Engineer: The target is a ParB N-terminal domain-containing protein from Bacillota: MRKNKKFTFSVEEARWYGSNHKIEQWVHSFLTTIGNNRGFSDGLKLQKRYWLGPVLCDLNMFGRCCGPEDGLKYYEPLLNFEERVKKMQLSIRDGWEVPPLIVNHNKGKFELNDGNHRYEALRRLDIHMYWVIFWDSDNHLHTLKERIKR

The starting design is a 74-residue minibinder: MKFRLNLSDAQYDKLEKRLVKKNPDIKKKLGKRDFFKKVVKAAEKGDEKELRKLLKEAAKQPHKYGPFLDWLLG

Modelled complex:
Amino acid sequence: MRKNKKFTFSVEEARWYGSNHKIEQWVHSFLTTIGNNRGFSDGLKLQKRYWLGPVLCDLNMFGRCCGPEDGLKYYEPLLNFEERVKKMQLSIRDGWEVPPLIVNHNKGKFELNDGNHRYEALRRLDIHMYWVIFWDSDNHLHTLKERIKR
Amino acid sequence: MKFRLNLSDAQYDKLEKRLVKKNPDIKKKLGKRDFFKKVVKAAEKGDEKELRKLLKEAAKQPHKYGPFLDWLLG
Repeated sequence: MRKNKKFTFSVEEARWYGSNHKIEQWVHSFLTTIGNNRGFSDGLKLQKRYWLGPVLCDLNMFGRCCGPEDGLKYYEPLLNFEERVKKMQLSIRDGWEVPPLIVNHNKGKFELNDGNHRYEALRRLDIHMYWVIFWDSDNHLHTLKERIKR
Repeated sequence: MKFRLNLSDAQYDKLEKRLVKKNPDIKKKLGKRDFFKKVVKAAEKGDEKELRKLLKEAAKQPHKYGPFLDWLLG
């Protein structure tokens, strides 16, 4: 019997799972452990979802849904948001390659589910291209491939 | 705000019936999270005020409940 595998949750690992058509397994392993987002994981399991990624994407294709700004769906107090983002900025500068962002696609619209603090930290460091895992409840992710090649 | 969930009475009844009809499958697929237990319990009891409240809160949290609402609303 094989020893228990430890996930690293690196971009390299996620890319291996993506290339082997197993990215959904990786996503659930991430969300239920270091991602600490079991609610998102549970909801994803309610029906068949389609997956693409990780793929390198222009972060301007979508924006945050969480934070202190007016108009965002989920309010996070400014001081709490800044503390988390600044810690993440420091970790990225020190060489931590943060896990891919997880984004919903629905008929051409995007919603950033997991990675709102990572998104902001990357943007503040002038990193405009990063790894994204897309999910869609319909089989429409093939429509994104031409938009993503950059 | 355009992203707020505002259900008509007819839409609410349809969603409540969907939750009740799929209850065994929902319990099997969902973990032991308090939120989902509250949603299922409110739907089983016909507690419209509580269920509407829970769904509105879920709509404000796409980072957690986006997939759940996507499934529920079709």

Where do they meet?

Analyst: The binder's fourth helix lies against the target's F40, G43, L44, L46 and W135, with polar links to N37, R49, N113 and S137. The binder's N-terminal loop reaches the target's loop around K73. All structures and outcomes here are computed predictions, unchecked by experiment.

Engineer: With the start as the baseline, is L5->K + K17->R + P67->V + D70->K favourable for binding?

Analyst: Strongly unfavourable, as predicted, with no reliable bound arrangement. Binder P67 normally rests against target F40, G43, L44 and W135, and binder D70 forms a salt bridge with target R49. Lysine there could repel R49, but no edit is isolated. Binder L5 and K17 have no lasting contacts to lose.

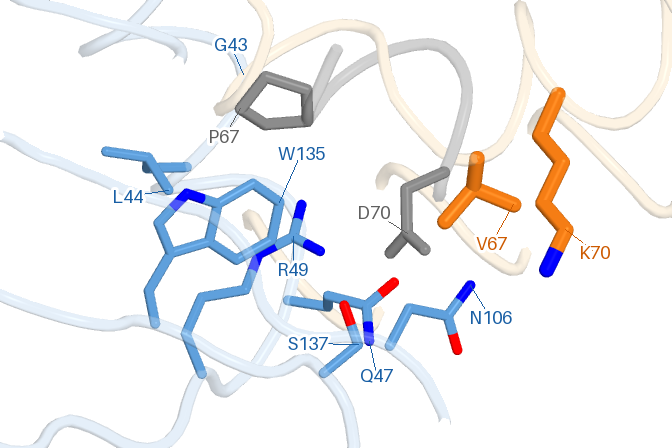
P67->V + D70->K overlaid on the baseline pose near target L44, R49 and W135, with old side chains gray, new ones orange and target residues blue. These views use one predicted model apiece and draw its polar contacts as dashes; the text counts only contacts that most of the models share.

Engineer: Would I26->L strengthen the binder's grip?

Analyst: Yes, the predicted grip strengthens, and this becomes the baseline. In the first helix, isoleucine makes no steady contact, whereas leucine grazes target L46. Binder L5 also gains contact with target K73, and binder R33 with target D42. Leucine's different branching may let the binder settle closer.

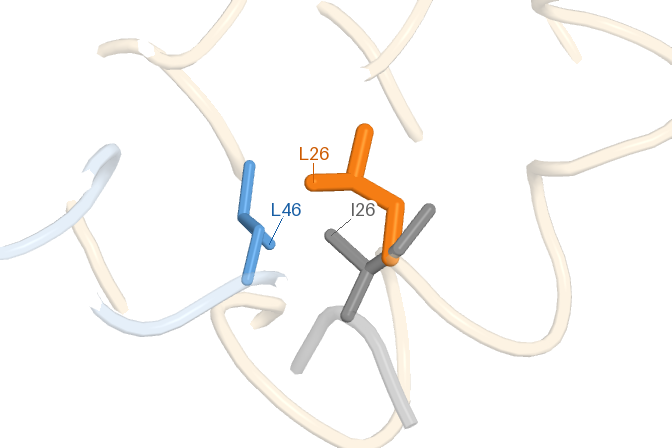
I26->L beside target L46.

Engineer: Does A59->L bring stronger binding?

Analyst: Yes, stronger binding is predicted, so the baseline now includes it. This third-helix position actually loses its faint touch on target K73, while binder K64 gains contact with target G39, and binder D70 with target W135. The benefit may be indirect, through the seating of the fourth helix.

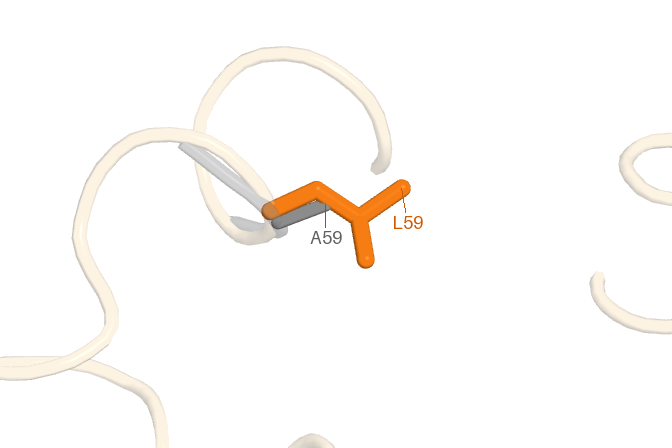
A59->L, with no target residue close enough to draw.

Engineer: Would the K64->Q candidate bind less well than the baseline?

Analyst: Yes, far less well in the prediction, which finds no convincing placement. Binder K64 lies against target G39 and shares a backbone hydrogen bond with target F40. Glutamine has the same backbone groups, so that bond alone doesn't explain the loss.

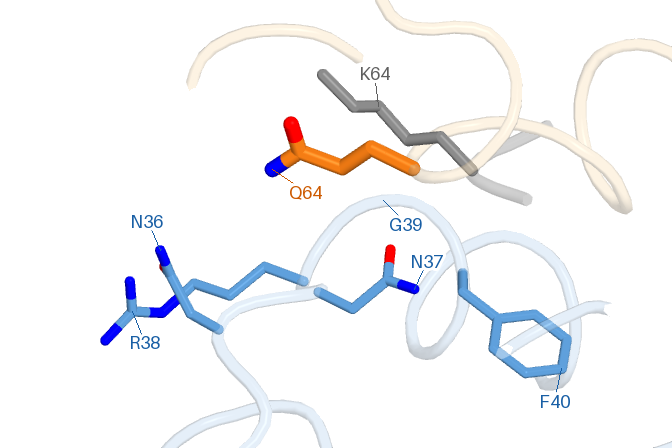
K64->Q near target N37, G39 and F40.

Engineer: Is P67->I favourable or unfavourable?

Analyst: Very unfavourable, by prediction, and the pose becomes uncertain. Besides nestling among target F40, G43, L44 and W135, the proline hydrogen-bonds through its backbone to target R49. Isoleucine is also nonpolar, so the ring's compact shape or backbone restraint probably matters.

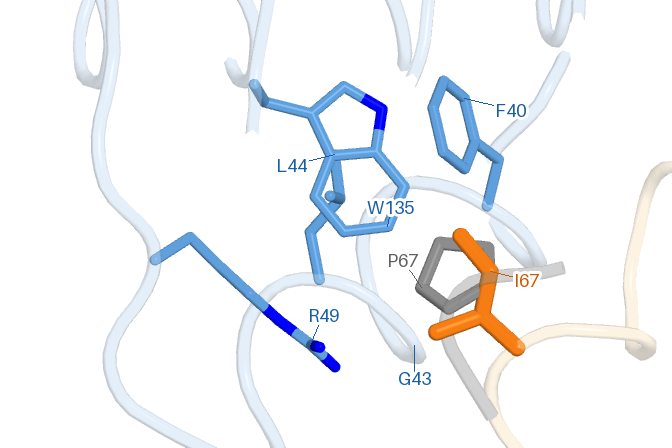
P67->I among target F40, G43, L44, R49 and W135.

Engineer: Would P62->L tighten the grip?

Analyst: No, the modelled grip weakens greatly, leaving no dependable pose. Binder P62 sits against target C65, K73 and E111, with a backbone hydrogen bond to target N113. Its rigid ring may shape the start of the fourth helix for those contacts.

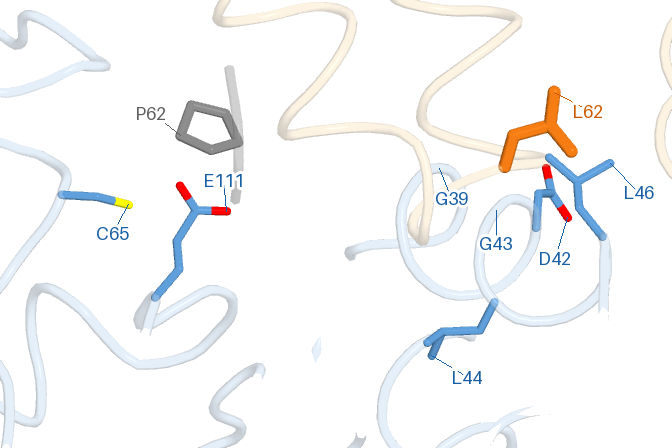
P62->L overlaid on the baseline pose, with target residues including L46, C65 and E111.

Engineer: Does K64->W produce stronger binding?

Analyst: No, predicted binding falls sharply, and the binder has no settled position. Both glutamine and tryptophan now fare badly beside target G39 and F40, suggesting that lysine's charge or slender, flexible chain matters.

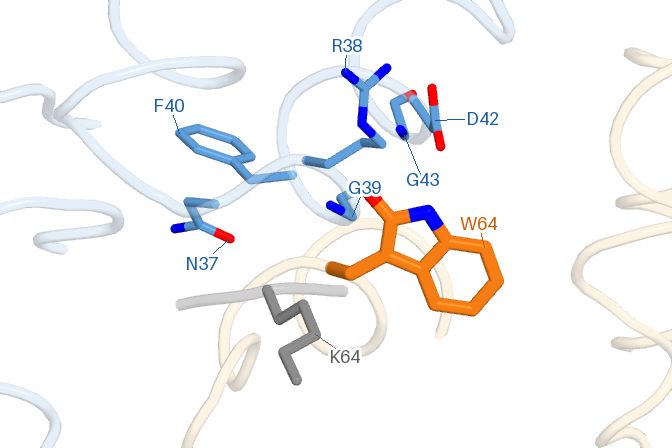
K64->W near target R38, G39 and F40.

Engineer: Would R4->K + L30->I + K60->F + G74->E bind less well?

Analyst: No, it is predicted to bind better and becomes the baseline. Binder I30 keeps leucine's contacts with target D42 and L46, F60 brushes target K73 and Y74 as lysine does, and E74 newly grazes target Q47. Binder position 4 lets go of target L72 and K73, but binder F3 gains target G71 and L72, and binder M1 makes a backbone hydrogen bond to target D70.

Meanwhile, the recently gained contacts of binder R33, K64 and D70 drop away. A better-seated N-terminus may outweigh that, though no single edit can take the credit.

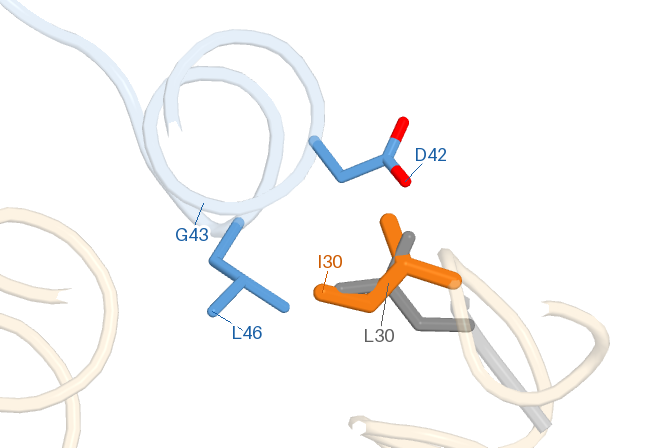
L30->I beside target D42, G43 and L46.

Engineer: How does K2->R + P67->L + D70->L + W71->Y rate for binding?

Analyst: It is predicted to be highly unfavourable, with no trustworthy pose. Binder K2 only skims the target, but the candidate also replaces P67, removes the charge that pairs with target R49, and shrinks the ring resting on target L46 and Q47. Any of these could contribute.

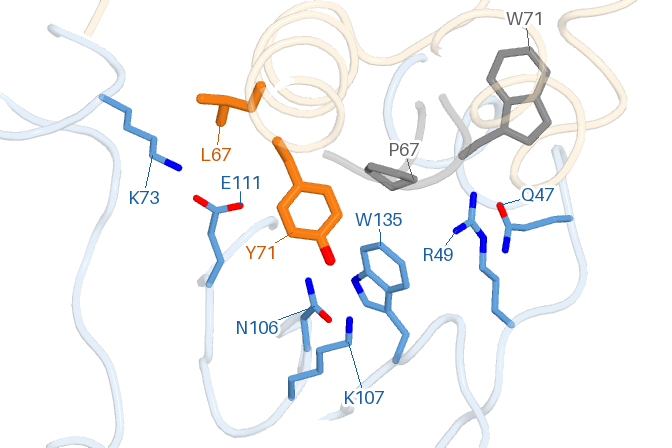
P67->L + W71->Y overlaid on the baseline pose, with target Q47, R49 and W135 among those drawn.

Engineer: Would F60->L + H63->R + P67->T + E74->Q strengthen the hold?

Analyst: No, the computed hold is much weaker, and no clear placement emerges. Binder F60 and E74 make only light contacts, whereas H63 fits against target C66, Y74 and N113 and hydrogen-bonds through its backbone to target N37. Replacing H63 or P67 is the likelier cause.

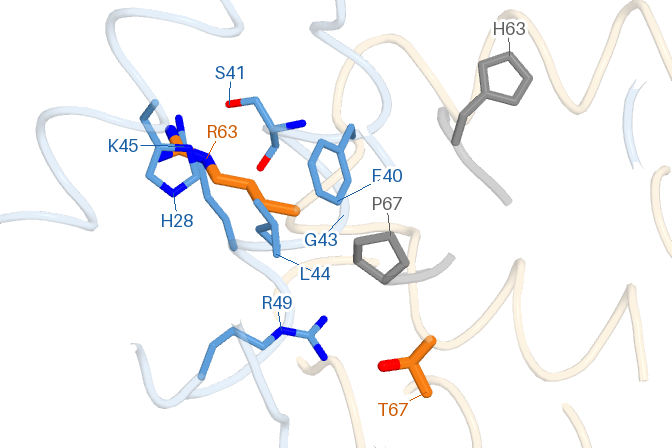
H63->R + P67->T overlaid on the baseline pose near target F40, L44 and R49.

Engineer: Does K2->N + L59->F + P62->T + H63->F improve on the baseline?

Analyst: No, binding is expected to weaken severely, with the pose unresolved. Binder K2 and L59 are peripheral, but P62 and H63 both engage target N113 and the C65–C66 loop. Changing that pair plausibly unseats the helix, though the effects can't be separated.

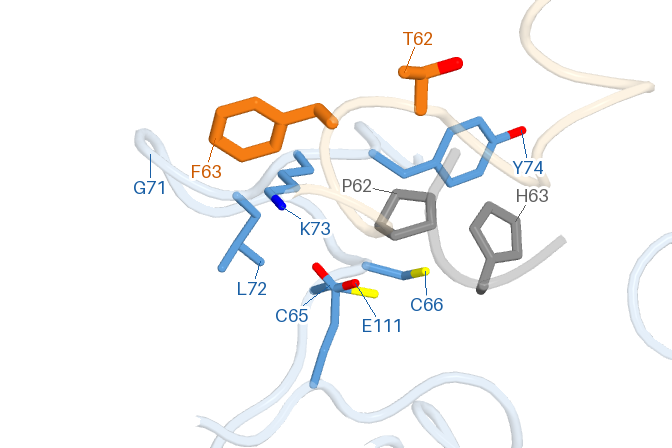
H63->F + P62->T overlaid on the baseline pose near target C65, C66, Y74 and E111.

Engineer: Would G66->V bind less well?

Analyst: Yes, much less well according to the model, which can't place it reliably. Binder G66, in the fourth helix, only just reaches target W135. Having no side chain may let the helix approach closely, where valine would crowd it.

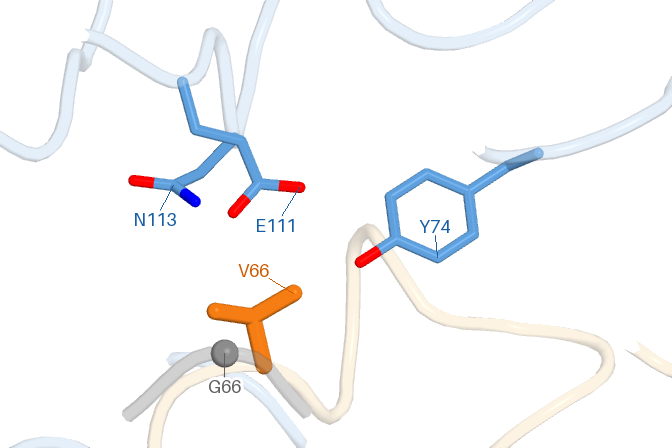
G66->V near target Y74, E111 and N113.

Engineer: Is F68->W favourable?

Analyst: It is markedly unfavourable in the prediction, with no credible bound arrangement. Binder F68 makes a nonpolar contact with target L46, as do binder L26, I30 and W71. Tryptophan may be too large for that cluster.

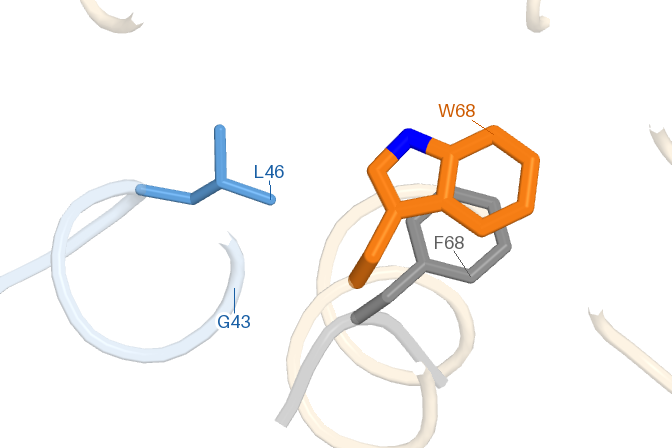
F68->W beside target G43 and L46.

Engineer: Would F3->H strengthen the grip?

Analyst: No, the predicted grip is far weaker. Phenylalanine lies along target G71, L72 and K73, while histidine keeps no steady contact. Binder M1 loses its bond to target D70, and binder F36 and Q61 part from target G39 and Y74, respectively. The more polar ring may anchor this loop poorly.

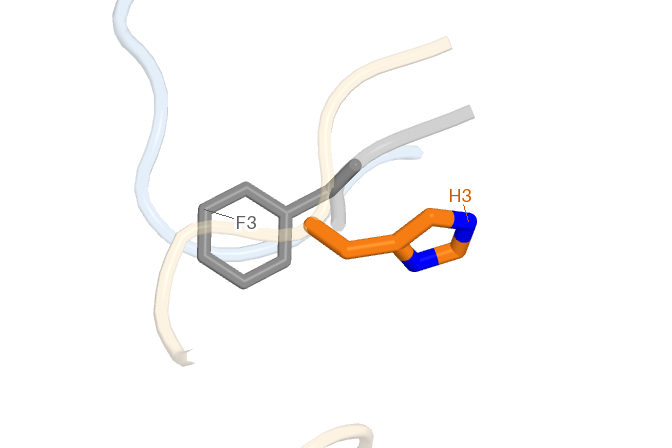
F3->H with the old binder overlaid on the new pose and no target residue close enough to draw.

Engineer: Does H63->Y give stronger binding?

Analyst: No, modelled binding drops steeply, and the placement is doubtful. This time H63 changes alone, and another aromatic ring doesn't stand in for it against target C66, Y74 and N113. With arginine and phenylalanine also appearing in poor candidates, histidine's size and polarity seem to suit this spot.

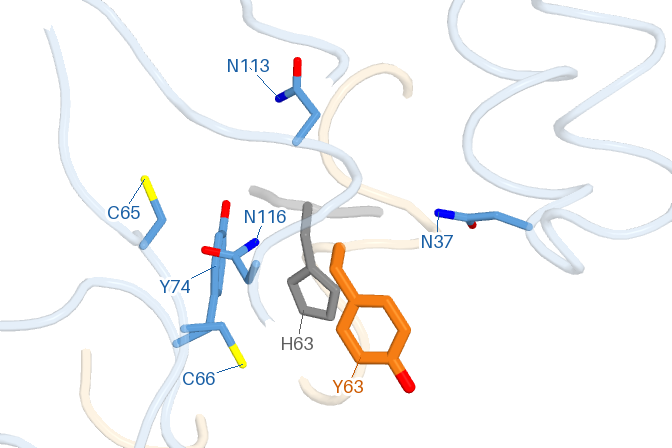
H63->Y among target N37, C66, Y74 and N113.

Engineer: Would F3->V bind less well than the baseline?

Analyst: No, about as well by prediction, so the baseline stays. Valine keeps only the contact with target G71, and binder M1 loses its bond to target D70, but binder D70 regains target W135. Set beside histidine, this suggests that nonpolar character matters more here than a ring.

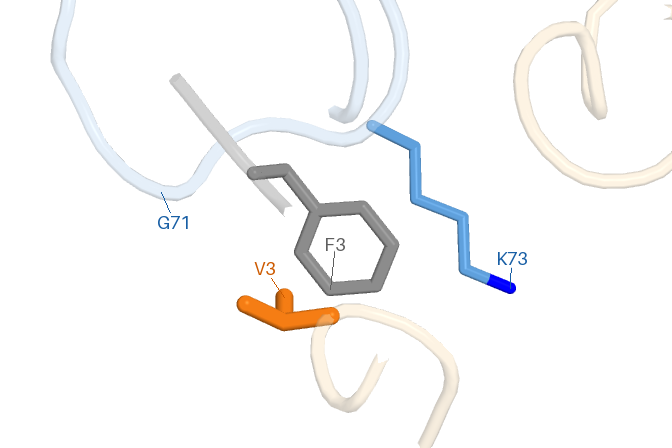
F3->V near target G71 and K73, with the old binder overlaid on the new pose.

Engineer: Which design comes out best?

Analyst: The one carrying R4->K + I26->L + L30->I + A59->L + K60->F + G74->E. It has a confidently modelled interface and is predicted to bind far better than the start: MKFKLNLSDAQYDKLEKRLVKKNPDLKKKIGKRDFFKKVVKAAEKGDEKELRKLLKEALFQPHKYGPFLDWLLE

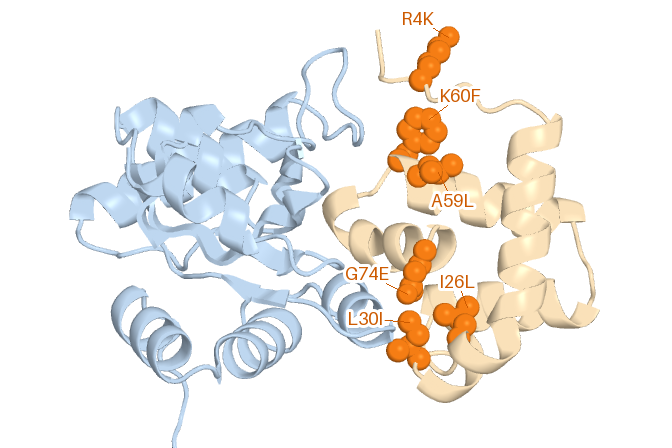
The final complex, with the target pale blue, the binder pale orange and side chains that differ from the start as orange spheres.

Engineer: So what does this target want from a binder?

Analyst: The predictions favour an intact fourth helix: prolines at binder positions 62 and 67, histidine at 63, lysine at 64, glycine at 66 and phenylalanine at 68. Every single edit tried there is very costly, so avoid even similar-looking swaps and added bulk. Binder D70 supplies an acid for target R49, and binder W71 covers target L46 and Q47, though neither is changed alone.

Around that helix, the predictions favour nonpolar side chains at binder positions 26 and 30, beside target L46, and phenylalanine or valine rather than histidine at position 3, beside target G71. The predicted gains come from edits around the edges of the interface that leave the fourth helix's sequence untouched.